The target is a bacterial DUF4143 domain-containing protein.

Its sequence is: MVNICYCLNFPELPLQGNYDDTKYKIYFADSGLLVAMLDEEAQEDLRTNKNLGVYKGALYENVVGEAMVKAGYKLYYYKRDDSTLEQDFFVRTASALIPVEVKAKNGTAKSMRTLISSEKYADIHCGIKFTGGNIGYSDNIYTFPCFCAFLLKRYLVGANI

We start from this minibinder: MNSFLPFDYDELTKEEKENFVSGFITTLKISGGDPEEIKALENSDNPMKDLIKIIDRIPKKLN

Predicted complex (target, then binder):
């Protein structure tokens, strides 16, 4: 079984009906099964923690996507045509749209910072980054370890985001 | 307690607990976690309790 993530026409509320159903990404519904199906060479790379950029990034993104669907969210991403602006996922509250980025390593959140800072994206005021690091907050970006994605709904309610 | 997670785990539903345990184990496998620790979680009678112990050992870092 798979989960489908559709590209927003523009990163704004409402989400329902605000996407291009010809542009999508496919995620596995069960990330544990996905990891278990990796060939022996890929599993060895994970175990030895070497040269994992290709595998870890995609695997962590799948974990976050699974967690969001299990929390009841529909999956949306955004990629602006002829631009490097791209955001892995979005989640909404009653009044705000929150970009979600998944990184295997800490790095710049260039697209997310653009979405937060530009008046063009009026519904976006903060972002969420899932990474290999610990819980943190800086410059309107909340950072969590990837396994916390399964508790995202609890965090959004508790933090009053 | 200076728990990594700022809420009472007893507030989670059975389904939320099961999904969190499964996701945590998967995340450990992706990150190259200790095979003995992963095996212990997979075979645990109370995996929620055991994973909290692991999380409590994770150092916190100011951003």
């Amino acid at each position: 079984m798979v989960n489908i993530c559709y590209c927003l026409n523009f990163p704004e509320l409402p989400l329902q009906g605000n996407y291009d159903d010809t542009k999508y990404k496919i995620y596995f519904a069960d990330s544990g099964l996905l990891v278990a199906m990796l060939d022996e060479e890929a599993q060895e790379d994970l175990r030895t923690n070497k040269n994992l950029g290709v595998y870890k990034g995609a695997l962590y993104e799948n974990v976050v996507g699974e967690a969001m669907v299990k929390a009841g969210y529909k999956l949306y991403y955004y990629k602006r045509d002829d631009s490097t602006l791209e955001q892995d996922f979005f989640v909404r509250t009653a009044s705000a749209l929150i970009p979600v980025e998944v990184k295997a390593k800490n790095g710049t959140a260039k697209s997310m910072r653009t979405l937060i800072s530009s008046e063009k994206y009026a519904d976006i005021h903060c972002g969420i980054k899932f990474t290999g690091g610990n819980i943190g907050y800086s410059d309107n970006i909340y950072t969590f370890p990837c396994f916390c994605a399964f508790l995202l709904k609890r965090y959004l309610v508790g933090a009053n985001i | 307690m200076n728990s990594f997670l700022p809420f009472d785990y007893d507030e989670l539903t059975k389904e939320e607990k099961e999904n969190f345990v499964s996701g945590f184990i998967t995340t450990l496998k992706i990150s190259g976690g200790d095979p003995e620790e992963i095996k212990a979680l997979e075979n645990s009678d109370n995996p929620m309790k055991d994973l909290i112990k692991i999380i409590d050992r994770i150092p916190k870092k100011l951003n």

Every structure I describe, and every gain, loss or tie, is computed rather than measured.

Here's my read on p.Glu11Gln, p.Lys29Arg, p.Ile30Tyr and p.Ser31Ile together: probably a large loss in predicted affinity. In the starting binder, Ile30 sits on the first helix against the target's Val35, Lys56, Leu59 and Tyr60. A tyrosine may be too bulky there, but the variant has no reliable pose, and any of the four mutations could be responsible. The start remains our working design.

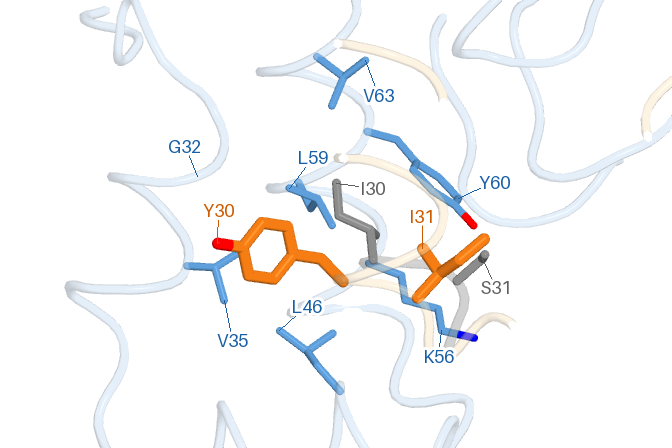
Binder mutations p.Ile30Tyr and p.Ser31Ile appear near target Val35, Lys56, Leu59 and Tyr60, with old side chains gray, new ones orange and target residues blue. In every panel, a dashed line is a polar contact in that particular model; the text counts only contacts that most of the models share.

There is reason to expect that combining p.Pro6Thr, p.Asn19Tyr, p.Gly32Leu and p.Lys61Thr makes binding much weaker. Beforehand, the binder's Pro6 rests on target Tyr155, and its Asn19 on target Lys70 and Phe150. Replacing a proline and a glycine could reshape their loops, though this variant cannot be placed confidently enough to tell. We leave it behind.

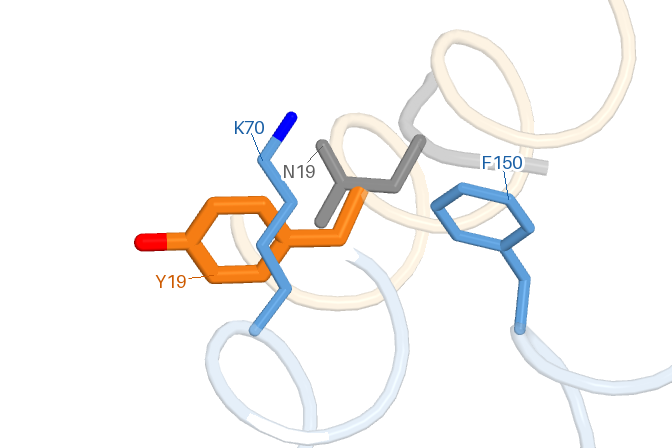
Binder mutation p.Asn19Tyr is laid onto the earlier pose beside target Lys70 and Phe150.

The variant with p.Glu16Lys, p.Gly23Ala, p.Phe24Leu and p.Ile30Val is predicted to engage the target far less strongly than the working design. All four lie in the binder's first helix, where Glu16 forms a salt bridge with target Arg154. Lysine would turn that attraction into repulsion. That is a plausible cause, but it isn't isolated, and there is no dependable pose to inspect.

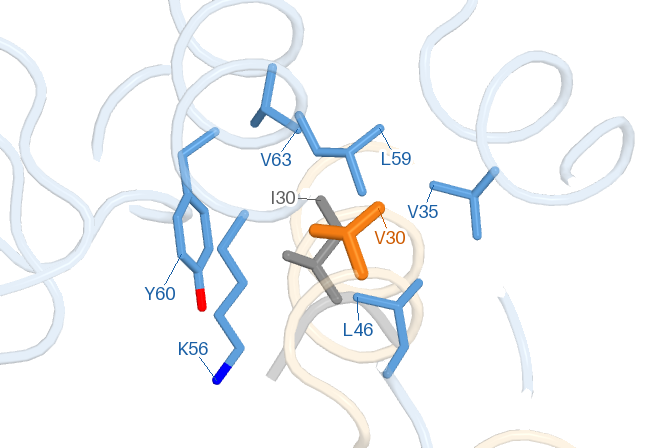
Binder mutation p.Ile30Val is laid onto the earlier pose among target Val35, Lys56, Leu59 and Tyr60.

The modelled complex between the target and the binder bearing p.Phe20His and p.Thr26Ser is likely much looser than with the working design. On the binder's first helix, Phe20 lies against target Phe147, Phe150 and Leu151, while Thr26 meets target Ser31 and Gly32. Histidine brings polarity to a greasy patch, and serine gives up a methyl group. Either could hurt, but the new pose is too uncertain to say.

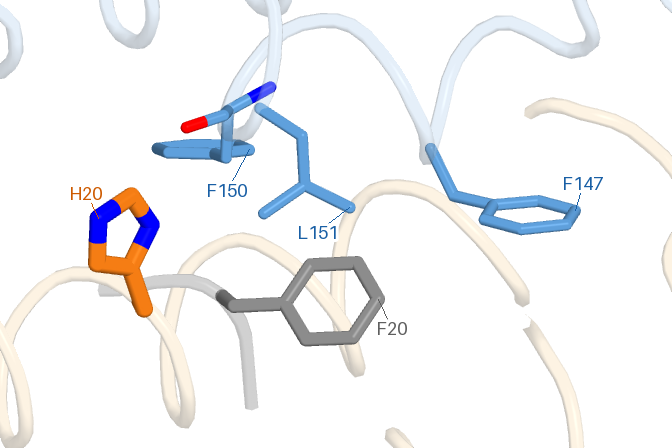
Binder mutation p.Phe20His is shown with target Phe147, Phe150 and Leu151.

Together, p.Phe20Leu, p.Phe24Leu, p.Leu51Gly and p.Asn63Thr are predicted to improve binding. Both new leucines keep hydrophobic contact with target Phe147, and Leu20 also holds target Leu151, though it lets go of Phe150. Binder position 51, in the third helix, has no lasting contact either way, and the terminal residue 63 leaves target Tyr137. Meanwhile, binder Leu5 picks up target Ile135, and binder Thr27 trades target Phe147 for Tyr60. The gain may come from this repacking, but no single mutation can claim it. All four enter the working design.

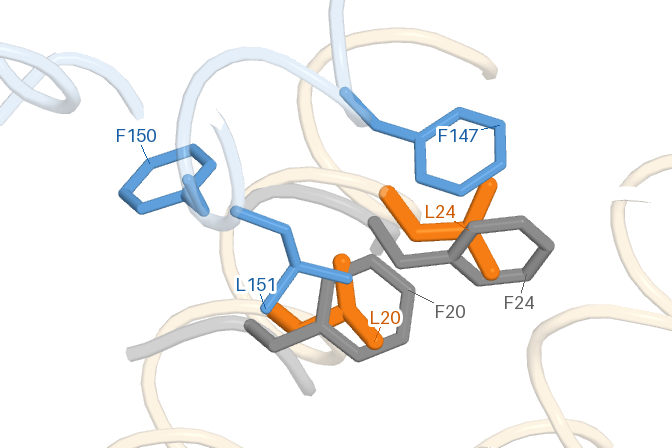
Binder mutations p.Phe20Leu and p.Phe24Leu are shown with target Phe147, Phe150 and Leu151.

Next, p.Met1Phe: no real change in predicted binding. The binder's first residue goes from having no stable partner to lying against target Ile135 and Cys148, while binder Glu16 loses its packing against target Arg154. So an added hydrophobic contact need not bring a net gain. We keep methionine.

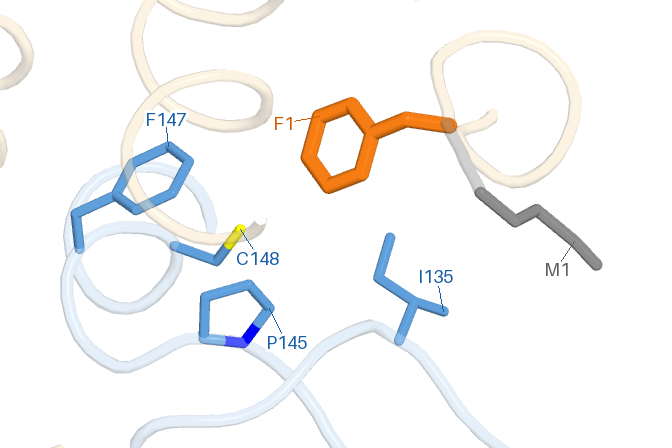
Binder mutation p.Met1Phe appears by target Ile135, Pro145, Phe147 and Cys148, with the old binder laid onto the new pose.

Here's my read on p.Asn2Ser with p.Tyr9Glu: probably a loss in computed affinity. Neither of these binder loop positions touches the target consistently, before or after. Binder Leu5 does slip off target Ile135, so perhaps the loop's shape changes, but direct contacts don't explain the result.

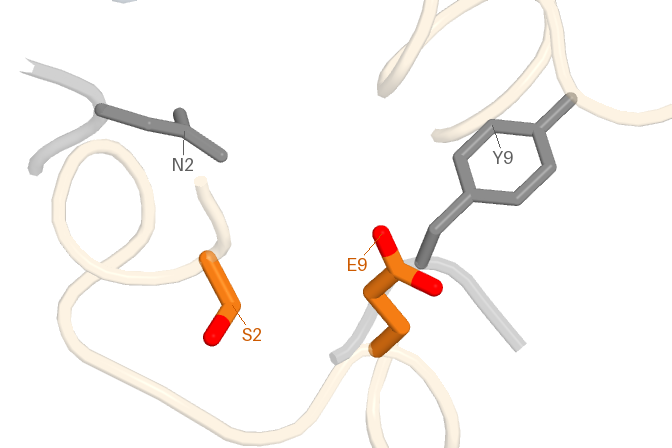
Binder mutations p.Asn2Ser and p.Tyr9Glu appear with the old binder laid onto the new pose and no target residue close enough to draw.

There is reason to expect that p.Leu5Gly with p.Asp56Leu makes binding much weaker. The binder's Leu5 leans on target Ile135, which glycine only grazes. In the third helix, binder Asp56 brushes target Asn134, and leucine loses even that. Glycine removes hydrophobic surface and may make the loop floppier, although I can't separate the two mutations.

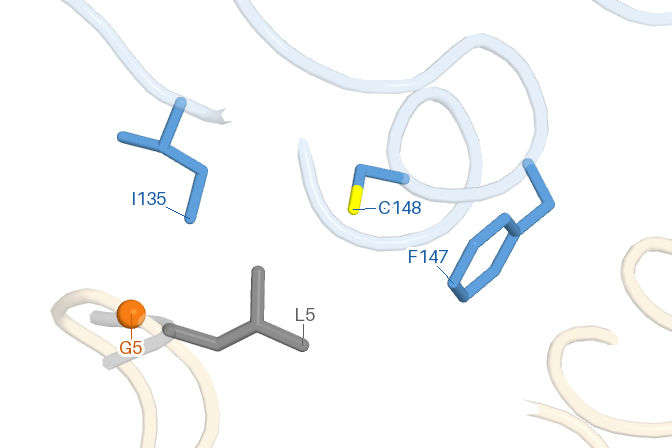
Binder mutation p.Leu5Gly is shown with target Ile135, Phe147 and Cys148.

The variant with p.Met48Lys and p.Lys61Asp is predicted to engage the target less strongly than the working design. Met48, in the binder's third helix, skims target Phe147 and Leu151, and Lys61, in its tail, skims target Lys50. Neither replacement keeps those contacts. The pose also shifts, breaking the hydrogen bond from binder Ser31 to target Tyr60. A charge beside the hydrophobic patch could be the trouble, as could the charge reversal in the tail.

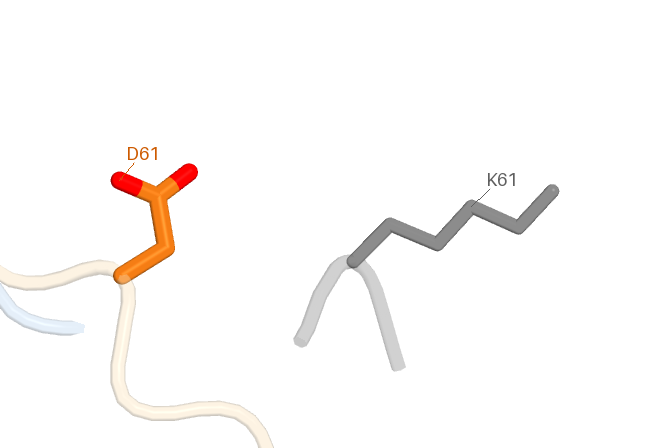
Binder mutation p.Lys61Asp appears with the old binder laid onto the new pose and no target residue within drawing range.

The modelled complex with the binder bearing p.Leu62Asp is likely looser than with the working design. Leu62, in the binder's tail, nestles against target Thr48 and Lys50 and makes a backbone hydrogen bond to target Lys56. Aspartate retains none of this. You might expect those lysines to welcome an acid, but this spot seems to prefer nonpolar bulk.

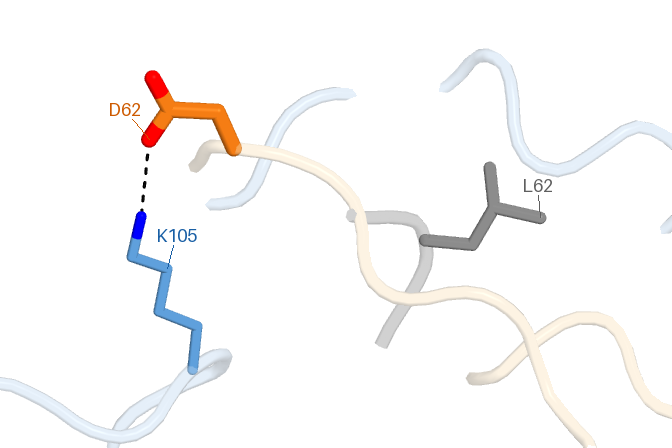
Binder mutation p.Leu62Asp appears near target Lys105, with the old binder laid onto the new pose.

The mutation p.Lys61Arg is predicted to have essentially no effect on binding. The binder's lysine only grazes target Lys50, and arginine finds no regular partner. Both are long and positively charged, which may be why the tail tolerates the exchange. Lysine stays.

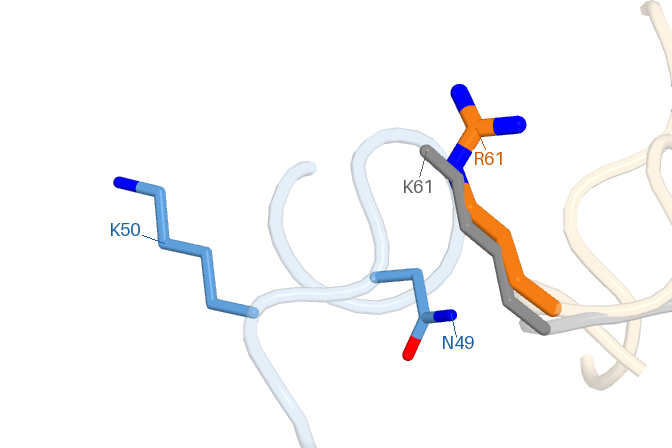
Binder mutation p.Lys61Arg is shown with target Asn49 and Lys50.

Now p.Ser3Leu with p.Arg57Lys: a better binder, by prediction. Ser3, in the binder's opening loop, has no lasting contact, whereas leucine reaches target Ile135, Phe147 and Cys148. Its neighbours settle too: Met1 lies against target Asn134 and Pro145, and Asn2 makes a backbone hydrogen bond to target Asn134. Some packing is lost, including binder Leu5 on target Ile135. Since binder position 57 stays off the interface, leucine's fit to this hydrophobic surface is the likelier cause, though it isn't tested alone. We carry both forward.

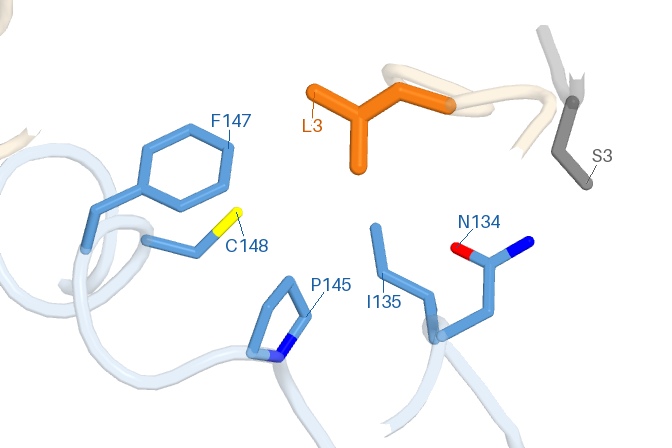
Binder mutation p.Ser3Leu appears by target Asn134, Ile135, Pro145, Phe147 and Cys148, with the old binder laid onto the new pose.

Here's my read on p.Leu20Phe, p.Leu24Trp, p.Thr26Ala and p.Thr63Asn: probably a large loss in predicted affinity. Binder positions 20 and 24 keep their partners. Alanine at 26 holds target Ser31 but loses Gly32, and asparagine at 63 gives up a backbone hydrogen bond that threonine now makes to target Tyr60. Those losses may matter, or tryptophan may crowd target Phe147. We keep none of the four.

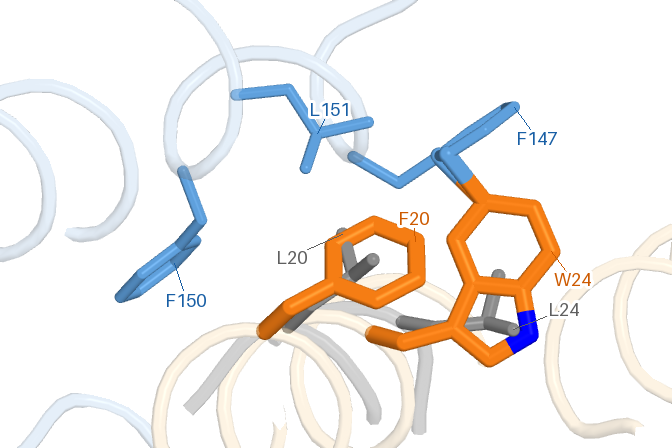
Binder mutations p.Leu20Phe and p.Leu24Trp are shown with target Phe147, Phe150 and Leu151.

There is reason to expect that p.Phe7Asn with p.Thr13Ile makes binding weaker. Phe7, in the binder's opening loop, spreads across target Leu151, Arg154 and Tyr155, and the small, polar asparagine holds none of them. Binder position 13 just brushes target Arg154 either way, while binder Met1 and Asn2 come away from target Asn134. I suspect the missing ring, without being able to isolate it.

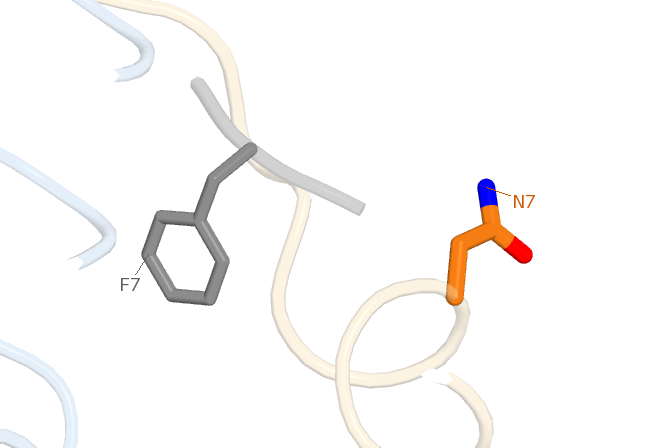
Binder mutation p.Phe7Asn appears with the old binder laid onto the new pose and no target residue near enough to show.

The p.Thr27Trp variant is predicted to engage the target far less strongly than the working design. Thr27, on the binder's first helix, fits against target Val63, Cys146 and Phe147. Tryptophan exchanges Val63 for target Tyr60 and Gly132, but along the helix, binder Asn19 loses target Lys70 and binder Leu20 loses target Phe150. My inference is that the big ring keeps the helix from seating well.

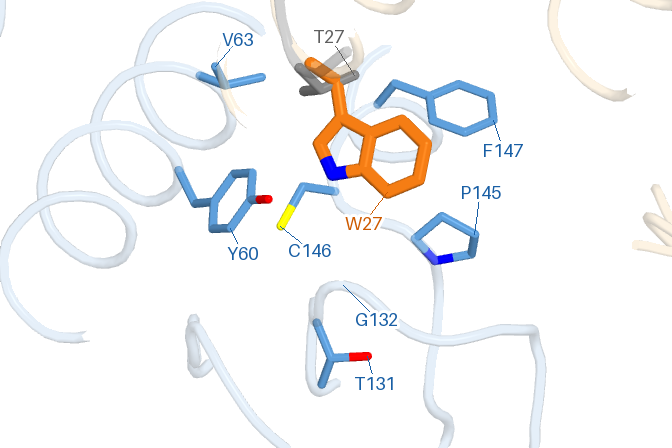
Binder mutation p.Thr27Trp is shown with target Tyr60, Val63, Gly132, Cys146 and Phe147.

The modelled complex with the binder bearing p.Leu20Phe alone is likely tighter than with the working design. Both side chains meet target Phe147, Phe150 and Leu151, but an aromatic ring may fill that patch better. Binder Met1 and Ile52 also gain target Phe147, and binder Lys61 settles against target Lys50, while a few other contacts lapse. Notice that this mutation was part of a losing group, and its reverse part of a winning one: a group's result can hide what one member does. Phe20 joins the working design.

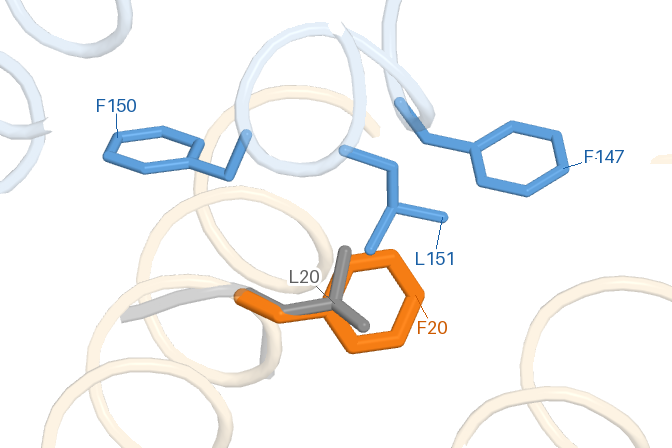
Binder mutation p.Leu20Phe is shown with target Phe147, Phe150 and Leu151.

The mutation p.Lys61Leu is predicted to weaken binding greatly. Leucine loses the contact with target Lys50, and at the binder's other end, Met1 leaves target Pro145 and Phe147 while Asn2 loses its hydrogen bond to target Asn134. Two lysines cannot form a salt bridge, and arginine was tolerated without a steady contact, so local contacts don't explain a drop this large. A long, positive side chain may help indirectly. We keep lysine.

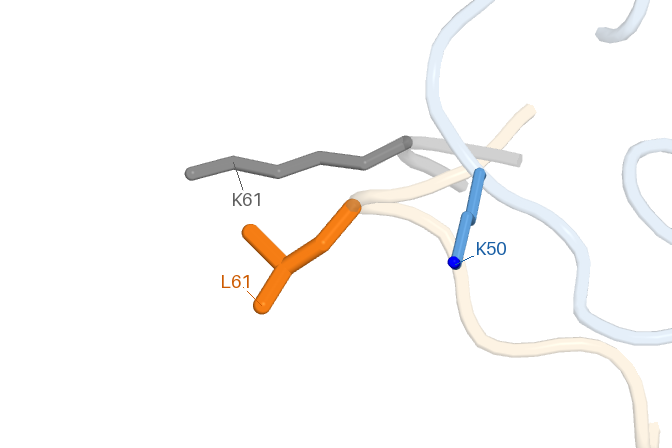
Binder mutation p.Lys61Leu is shown with target Lys50.

The best design overall carries p.Ser3Leu, p.Phe24Leu, p.Leu51Gly, p.Arg57Lys and p.Asn63Thr, with its original Phe20 restored. It is predicted to bind far better than the start, through a confidently modelled interface.

Its sequence is: MNLFLPFDYDELTKEEKENFVSGLITTLKISGGDPEEIKALENSDNPMKDGIKIIDKIPKKLT

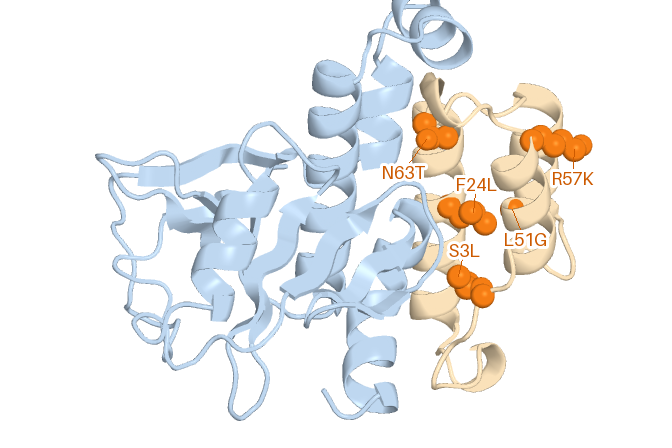
The whole final complex shows the target in pale blue and the binder in pale orange, with side chains that differ from the start as orange spheres.

So what does this target want? The predictions favor hydrophobic cover for its Phe147, Phe150 and Leu151, extending to Ile135 and Cys148. The binder supplies this with an aromatic ring at 20, the one gain traced to a single mutation, supported by aliphatic side chains at 3, 24, 52 and 55. Beside that patch, the favored designs keep a phenylalanine at binder position 7 against target Tyr155, and an acid at 16 paired with target Arg154.

Around target Tyr60, the predictions favor a compact threonine at binder position 27, a branched hydrophobic residue at 30 and a hydrogen-bonding serine at 31, although the last two were only changed in groups. In the binder's tail, they favor lysine or arginine at 61 and leucine at 62.

They argue most directly against a bulky ring at binder position 27, leucine at 61 and an acid at 62. More tentatively, they argue against polar replacements for the binder's Phe7 and Phe20, glycine at 5, and a positive charge at 16 or 48.